# Editing a minibinder against a type 12 methyltransferase

The target is a type 12 methyltransferase from Methanomicrobiales, and the sequence used here may be one domain of the protein. Its site is mostly helical, with a few loops.

Target sequence: MENDELVSITQGTLAIMNPTSAEKVLAAGQAAGLREGSRVVEVGCGNGTILALWGREYGISGLGIETREDACTRAEETLRAAGLGDRLSVRCMDARSYVPDEPFDCAIAIGASHIRGGFAATLDALLDLVHDEGTIVIGDRCWRSDRTPPEFAREWPDVLTEYEILGAVREAGLDVAAVVRSGADDWDRYESGIWQSVISWLGSHPDHPGRDFMIDYLHRLQDEYFGYGREHMGWALYVLVPGFY

Starting binder, 94 residues: SKRILSKEEMREAADAMIDFLEEGQDTPSAQVLLKGLRKAKEMIKKADDTEEKLRSLSEFIYIPAAVLLGRWGSSFDFSSVSPTAASVIAAAAS

The two are predicted to dock like this:
């Protein structure tokens, strides 16, 4: 069972699969200057919740790109149920193969940095989708400081400090317009959702061959979170605009 | 809801992940994945080809693959493994 599927199964009604909230996602959209008629693309749109939130609040149009047919179907249902099917659509494909007819006003990727080999590569992929005055929104893990214990940093080799993130943003010719930082409650809810998913799965799969692994995984996740993650691992939405260089 | 893998597909994916973890990921999380993948290989070797058994074992490959990609996806070189292993592991990322 994939990690996203685990979270989805246990949180059936919750739509955001990252340590953030609808309120914070909306705040990032406002900082990105979204308004009625803004054209937005989301790479790795998952179940379509971000697009639905922005569509309802800001009246945007555009596209979600997702590779899994199950997720694409759920995203289409989410958008239809929100009354947004006329303005927002889903393409079930690899985002690297997508070539827009017209550039977008805003491109977003949330929790998808692993798609393109990290923060900088994700940023480059999003830049190919927006016009020269367009905005970028990236949601990602970040180190809360440069003092992360080495034994924990090795668990997450792709995570950058916020200063390293700033460096990548500047290298791309952009400036940071806003940071919408996740708090302890966002993280506790996210991690608890995963633990609850694993616990529920264990209860319904008493003879599954992977049962011992799932137990070890649950305990490892909790050891890591209580021992390291609460103090050292952050998450934020970065709203990026053309730079003043 | 992911496709059911053949025993050969499962073995190839497990071997690729084990090689990656053994070469560069000396962490407690990597050790949990290694233990799980080694057990999966033992069970795959003994399993019959019934759909129910193959489905359960496929999940036992996909879950560690998703964990691996979530932590080390930027470091995992898909071109260094067989096309079959690459396809299976990539499918876990969705």
């Amino acid at each position: 069972m994939e990690n996203d599927e685990l979270v989805s199964i246990t949180q059936g009604t919750l739509a955001i699969m990252n340590p953030t909230s609808a309120e914070k996602v909306l705040a990032a959209g406002q900082a990105a200057g979204l308004r009625e008629g803004s054209r937005v693309v989301e790479v790795g749109c998952g179940n379509g919740t971000i697009l639905a939130l922005w569509g309802r609040e800001y009246g945007i149009s555009g596209l979600g790109i997702e590779t899994r047919e199950d997720a694409c179907t759920r995203a289409e249902e989410t958008l239809r149920a929100a009354g947004l099917g006329d303005r927002l659509s889903v393409r079930c494909m690899d985002a690297r193969s997508y070539v827009p007819d017209e550039p977008f006003d805003c491109a977003i990727a949330i929790g998808a940095s692993h798609i393109r080999g990290g923060f900088a590569a994700t940023l480059d992929a999003l830049l190919d989708l927006v016009h020269d005055e367009g905005t970028i929104v990236i949601g990602d893990r970040c180190w809360r400081s440069d003092r992360t214990p080495p034994e924990f940093a090795r668990e997450w080799p792709d995570v950058l400090t916020e200063y390293e993130i700033l460096g990548a943003v500047r290298e791309a010719g952009l400036d940071v317009a806003a940071v919408v930082r996740s708090g302890a409650d966002d993280w506790d809810r996210y991690e608890s959702g995963i633990w609850q998913s694993v616990i529920s799965w264990l209860g319904s799969h008493p003879d599954h061959p992977g049962r011992d692994f799932m137990i070890d995984y649950l305990h490892r996740l909790q050891d890591e979170y209580f021992g390291y993650g609460r103090e050292h691992m952050g998450w934020a939405l970065y709203v990026l605009v053309p730079g003043f260089y | 809801s992911k496709r059911i893998l053949s025993k050969e597909e499962m073995r190839e994916a497990a071997d690729a992940m084990i090689d990656f973890l053994e070469e560069g990921q000396d962490t407690p999380s990597a050790q949990v994945l290694l233990k799980g993948l080694r057990k999966a290989k033992e069970m795959i070797k003994k399993a019959d080809d019934t759909e129910e058994k193959l489905r359960s074992l496929s999940e036992f490959i996909y879950i560690p693959a998703a964990v691996l990609l979530g932590r080390w996806g930027s470091s995992f070189d898909f071109s260094s493994v067989s096309p079959t292993a690459a396809s299976v592991i990539a499918a876990a990322a969705s």

Every structure and effect on binding described here is computed, not measured.

At the start, binder helices 2 and 3 lay V32, L33, F60, I63 and P64 around the target's F213 ring, while binder M43, S56 and L57 cover target P209. Polar contacts border this hydrophobic patch. Binder S29 hydrogen-bonds to target E155 and R220, binder K35 pairs with target D216, and binder R71 forms salt bridges with target E155 and E224. Each round makes its edits on the parent, the best binder so far, and is compared with it.

Round 1. S56L in helix 3 and S94N at the C-terminus leave predicted affinity about the same. Leucine still rests on target P209 but loses the serine's contacts with target H208, including a backbone hydrogen bond. N94 leaves target R68 and hydrogen-bonds to neighboring T67. These changes may be minor or may cancel, and neither edit is kept.

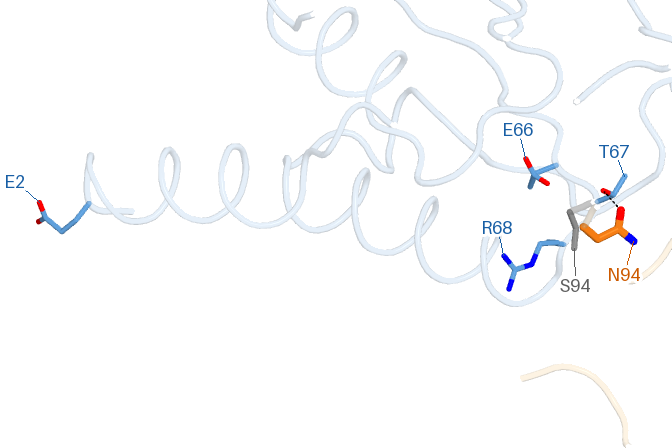
Binder edit S94N, with the old side chain in gray, the new one in orange, and target E2, E66, T67 and R68 in blue. Throughout, dashed lines are the polar contacts of just the one model drawn; the text follows the consensus of the predictions, so the two can differ.

Round 2. With L69F and G70H, both in helix 3, the design is predicted to bind far worse. In the parent, L69 only grazes target H114, and G70 target W156. The variant cannot be placed reliably, so its contacts are unknown. Two adjacent rings may be hard to accommodate, but neither can be singled out, and both are dropped.

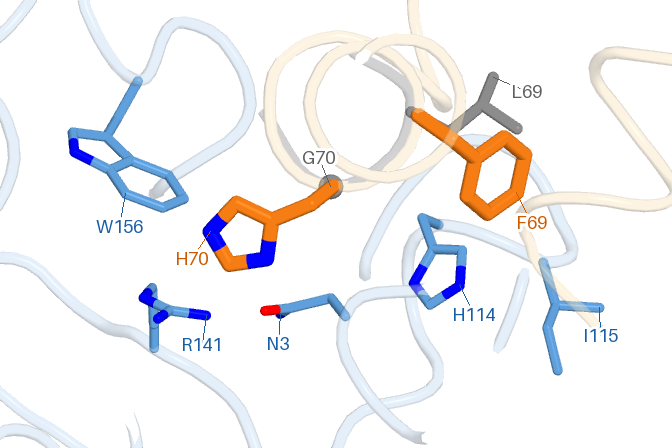
G70H and L69F laid onto the parent's pose, near target H114, I115 and W156.

Round 3. G70Q is tried alone, and predicted affinity falls. Where glycine brushed target W156, glutamine lies against target A153, and the binder adopts a different pose. The result therefore seems to reflect a whole new arrangement more than any one contact. The parent stays.

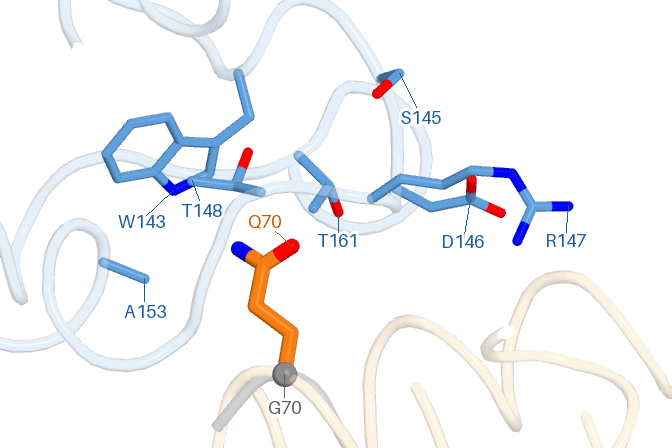
G70Q near target W143, A153 and T161, with the old binder laid onto the new pose.

Round 4. V32E in helix 2 and A92K in helix 4 lower predicted affinity. Valine sat against target F213, D216 and R220. Glutamate forms a salt bridge with R220, but leaves F213 and brings its negative charge close to D216. The pose shifts, and despite some new contacts, binder S29 loses its bond to target R220 and binder K35 its bridge to target D216. Binder position 92 has no lasting contact before or after. Both edits are discarded.

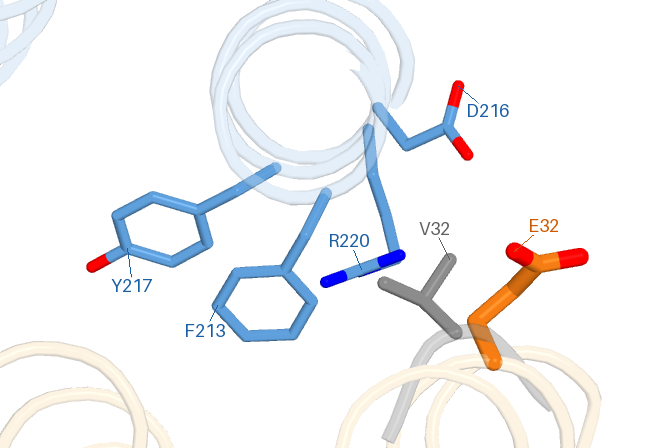
V32E among target F213, D216, Y217 and R220.

Round 5. V32E, now paired with S74G in helix 3, is again predicted to bind worse. Binder E32 once more sits near target D216, and the same bonds from binder S29 and K35 disappear. G74 makes backbone hydrogen bonds to target H114 and D158, but lacks the hydroxyl that bonded to target G117, G118 and D158. Neither round isolates V32E, though the repeated pattern suggests that an acid suits this spot poorly. The parent is unchanged.

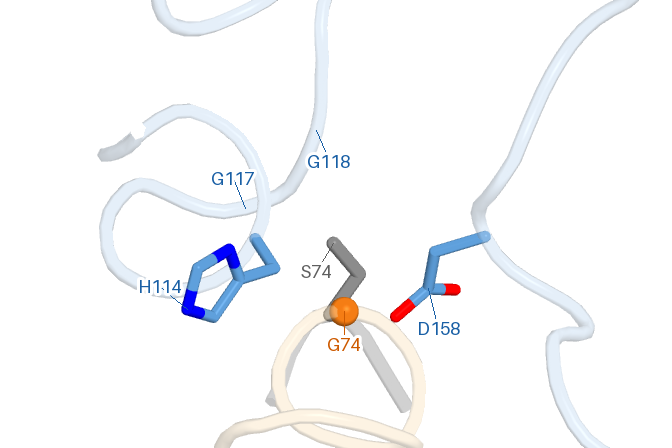
S74G beside target H114, G117, G118 and D158.

Round 6. K2R in the N-terminal loop comes with R71S in helix 3, and predicted affinity falls. Binder K2 lay near the like charge of target R68, whereas R2 finds no steady partner. Binder R71 bridged target E155 and E224 and leaned on target W156, and the short, neutral serine does none of this. That loss is the likelier cause, though the edits are not separated here. Neither is kept.

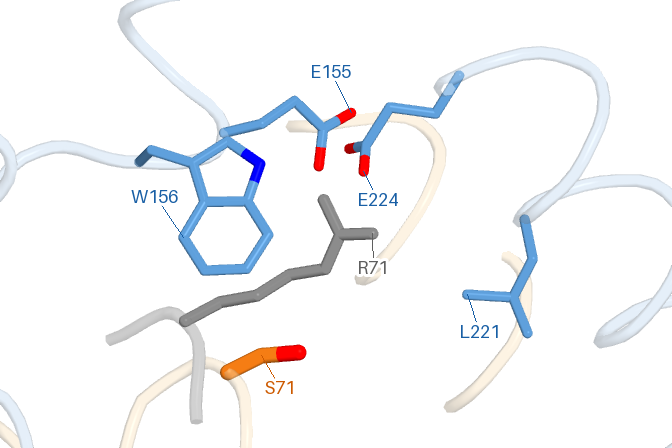
R71S with target E155, W156, L221 and E224.

Round 7. For W72D in helix 3 with A92E in helix 4, predicted affinity falls sharply. The parent's W72 rests on target P157, while its A92 has no regular contact. No trustworthy pose emerges for the variant. Trading a large ring for a carboxylate near acidic target E155 and D158 could be costly, but A92E may also contribute. The starting design remains the parent.

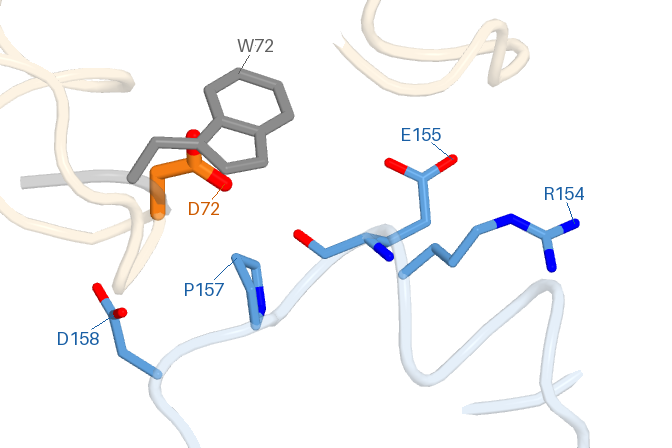
W72D laid onto the parent's pose, near target R154, E155, P157 and D158.

Round 8. D49E, in the loop between helices 2 and 3, is predicted to bind far better. Neither aspartate nor the slightly longer glutamate makes a steady target contact. Elsewhere, binder M43 reaches target G210, binder F60 reaches target W201, and binder S56 gains a hydrogen bond to target H208. Meanwhile, binder L33 leaves target F213, and binder S56 and L57 leave target P209. These exchanges do not explain so large a gain. D49E is carried forward.

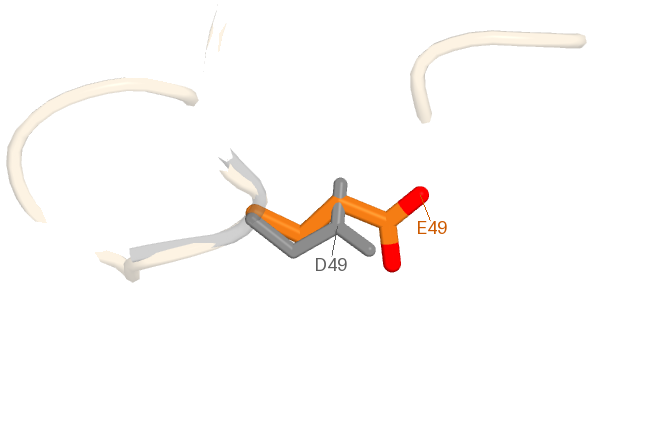
D49E, with the old binder laid onto the new pose and no target residue near enough to draw.

Round 9. P64L and G70Q are made together in helix 3, and predicted affinity rises. Leucine keeps proline's contact with target F213 and, unlike proline, has a backbone NH that may steady the helix. Q70 lies against target T10, where glycine only skimmed target H114 and W156. The pose shifts, bringing binder K2 to target N3 and L6 and returning binder L33 to target F213, while a few other contacts lapse. G70Q alone was unfavorable in round 3, so its effect may depend on P64L or D49E, or P64L may supply the gain. Both edits join D49E in the new parent.

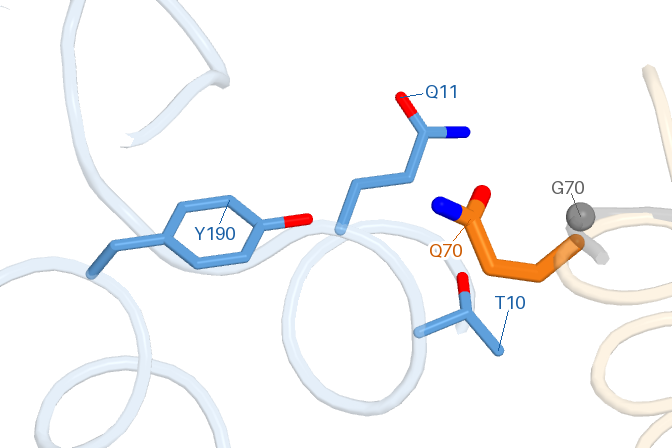
G70Q near target T10, Q11 and Y190, with the old binder laid onto the new pose.

Round 10. S1T makes no real difference to predicted affinity. Serine at the binder's N-terminus just reaches target M1, and threonine is in similarly faint contact with target M1 and E2. The added methyl group seems to have little to settle against, and the edit is not adopted.

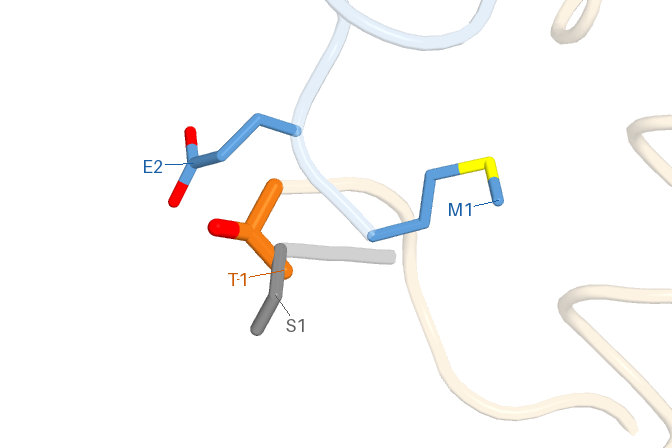
S1T next to target M1 and E2.

Round 11. L33G and G36R, about a turn apart in helix 2, send predicted affinity steeply down. In the parent, L33 presses on target F213 and G36 lies at the edge of contact with it. The variant has no dependable pose. Glycine would remove hydrophobic surface and could loosen the helix, while arginine could crowd the ring with a long, charged side chain. Either might be responsible, and both are rejected.

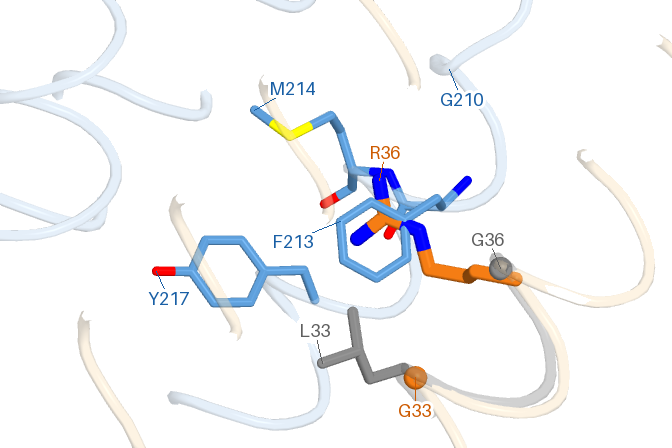
G36R and L33G laid onto the parent's pose, by target G210, F213, M214 and Y217.

Round 12. With S1K at the N-terminus and M43Y in helix 2, predicted affinity holds level. K1 gives up a faint contact with target M1, and Y43 covers target P209 as methionine did, suggesting room for either a flexible chain or a ring. Binder S56 gains a backbone bond to target H208, and binder S94 moves from target N3 to R68. The parent is retained.

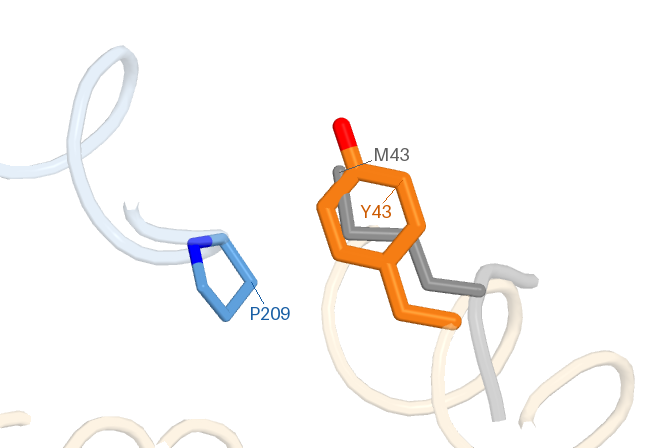
M43Y beside target P209.

Round 13. L57F in helix 3 is predicted to bind about as well as the parent. Both side chains rest on target P209. Binder S56 gains a backbone bond to target H208, while binder I63 loses touch with target I9. The larger hydrophobic group appears to fit without adding much, so leucine stays.

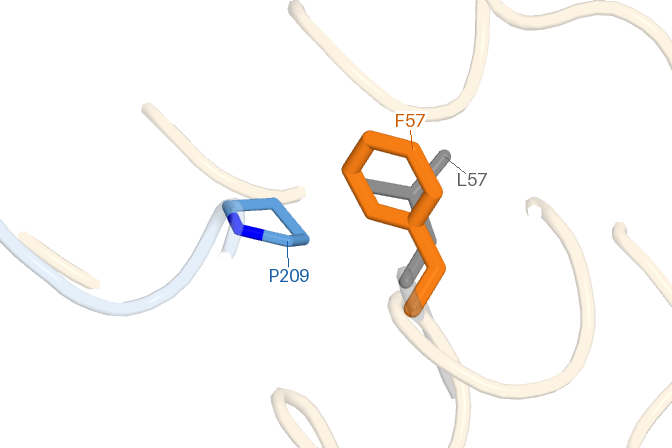
L57F beside target P209.

Round 14. S29E, early in helix 2, brings a large fall in predicted affinity. Serine's hydroxyl hydrogen-bonded to both target E155 and R220. Glutamate keeps the backbone bond to E155 and forms a salt bridge with R220, but puts two carboxylates side by side. Binder P28 also loses target R220, and binder K2 loses target N3 and L6. A small group that both donates and accepts hydrogen bonds probably suits a spot between opposite charges better than an acid does. Serine stays.

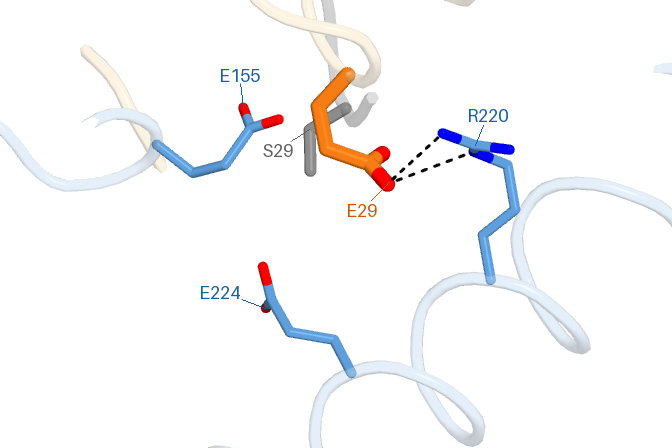
S29E with target E155, R220 and E224.

Round 15. R71N in helix 3 is predicted to bind worse. Arginine made salt bridges with target E155 and E224, bonded to the E155 backbone and lay against target W156. Asparagine merely brushes target H114 and Y217, and binder T27 and K2 lose hydrogen bonds too. This single edit supports the reading of round 6, that a short polar side chain lacks the reach and charge needed here. Arginine is retained.

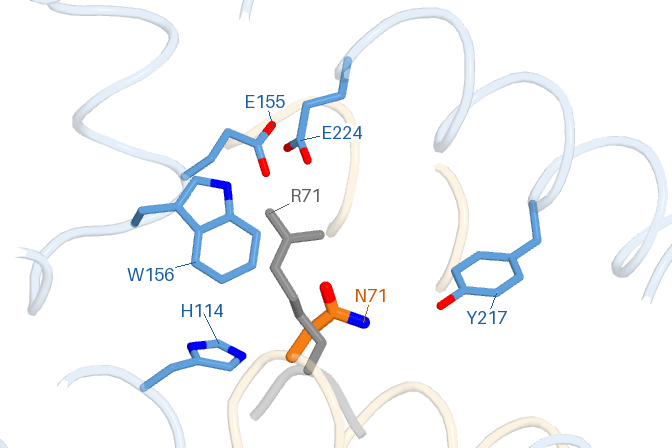
R71N among target H114, E155, W156, Y217 and E224.

Round 16. K2A leaves predicted affinity essentially unchanged. Lysine in the binder's N-terminal loop hydrogen-bonded to target N3 and lay along target L6, whereas alanine only grazes target M1. The lysine's contacts seem to be worth little, perhaps because a loop residue can interact just as well with water. The edit is not carried forward.

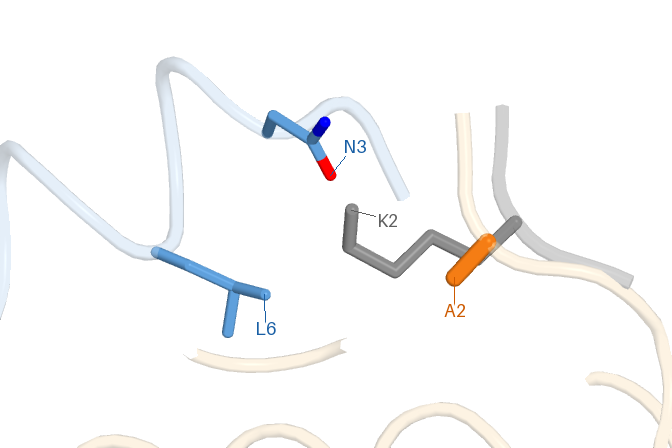
K2A near target N3 and L6.

Round 17. With K2Q, predicted affinity again stays level. Glutamine could hydrogen-bond, yet it loses the contacts with target N3 and L6 and only skims target M1 and E2. Binder Y62 picks up a contact with target L6. Together with alanine, this suggests a tolerant position, and the parent keeps its lysine.

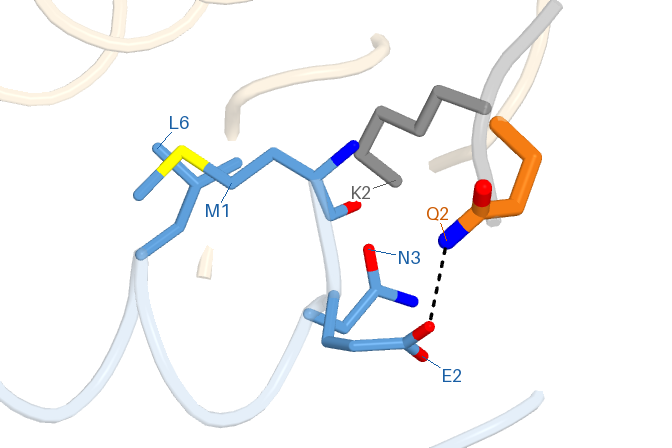
K2Q near target M1, E2, N3 and L6.

Round 18. A93F in helix 4 has little effect on predicted affinity. Alanine scarcely reaches target R68, and phenylalanine makes only glancing contact with target T10, Q11 and R68. A large ring generally helps when it becomes buried, which this polar edge seems not to offer. The edit is not kept.

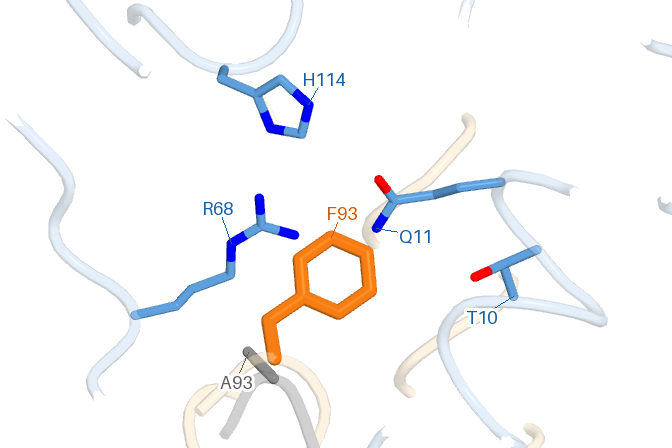
A93F near target T10, Q11, R68 and H114.

The best design is the parent formed in round 9, carrying D49E, P64L and G70Q. It is predicted to bind far better than the starting design, and its interface is modelled with confidence.

Final binder: SKRILSKEEMREAADAMIDFLEEGQDTPSAQVLLKGLRKAKEMIKKADETEEKLRSLSEFIYILAAVLLQRWGSSFDFSSVSPTAASVIAAAAS

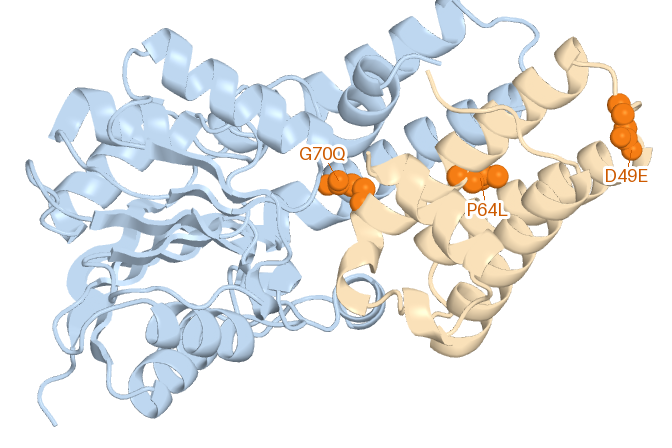
The whole final complex, with the target in pale blue, the binder in pale orange, and side chains that differ from the start as orange spheres.

The predictions favor a binder that presents a hydrophobic face to target F213 and its neighbors. Binder V32, L33, F60, I63, L64 and V67 surround that ring, while binder M43 and L57 cover target P209 and tolerate aromatic replacements. At the polar border, the predictions favor a small, neutral serine at binder position 29, between target E155 and R220, and a long, positive arginine at binder position 71, reaching target E155 and E224. They also favor binder E49, for reasons the contacts leave open, and L64 with Q70 as a pair in that background. The edits tried at binder positions 1, 2, 93 and 94 offer no predicted gain.

The predictions argue against an acid at binder position 29, and probably at 32, since a salt bridge to target R220 comes with a like charge next door. They also disfavor shortening binder R71. On the weaker evidence of paired edits, they favor keeping binder L33, G36 and W72, and avoiding rings at binder positions 69 and 70 together.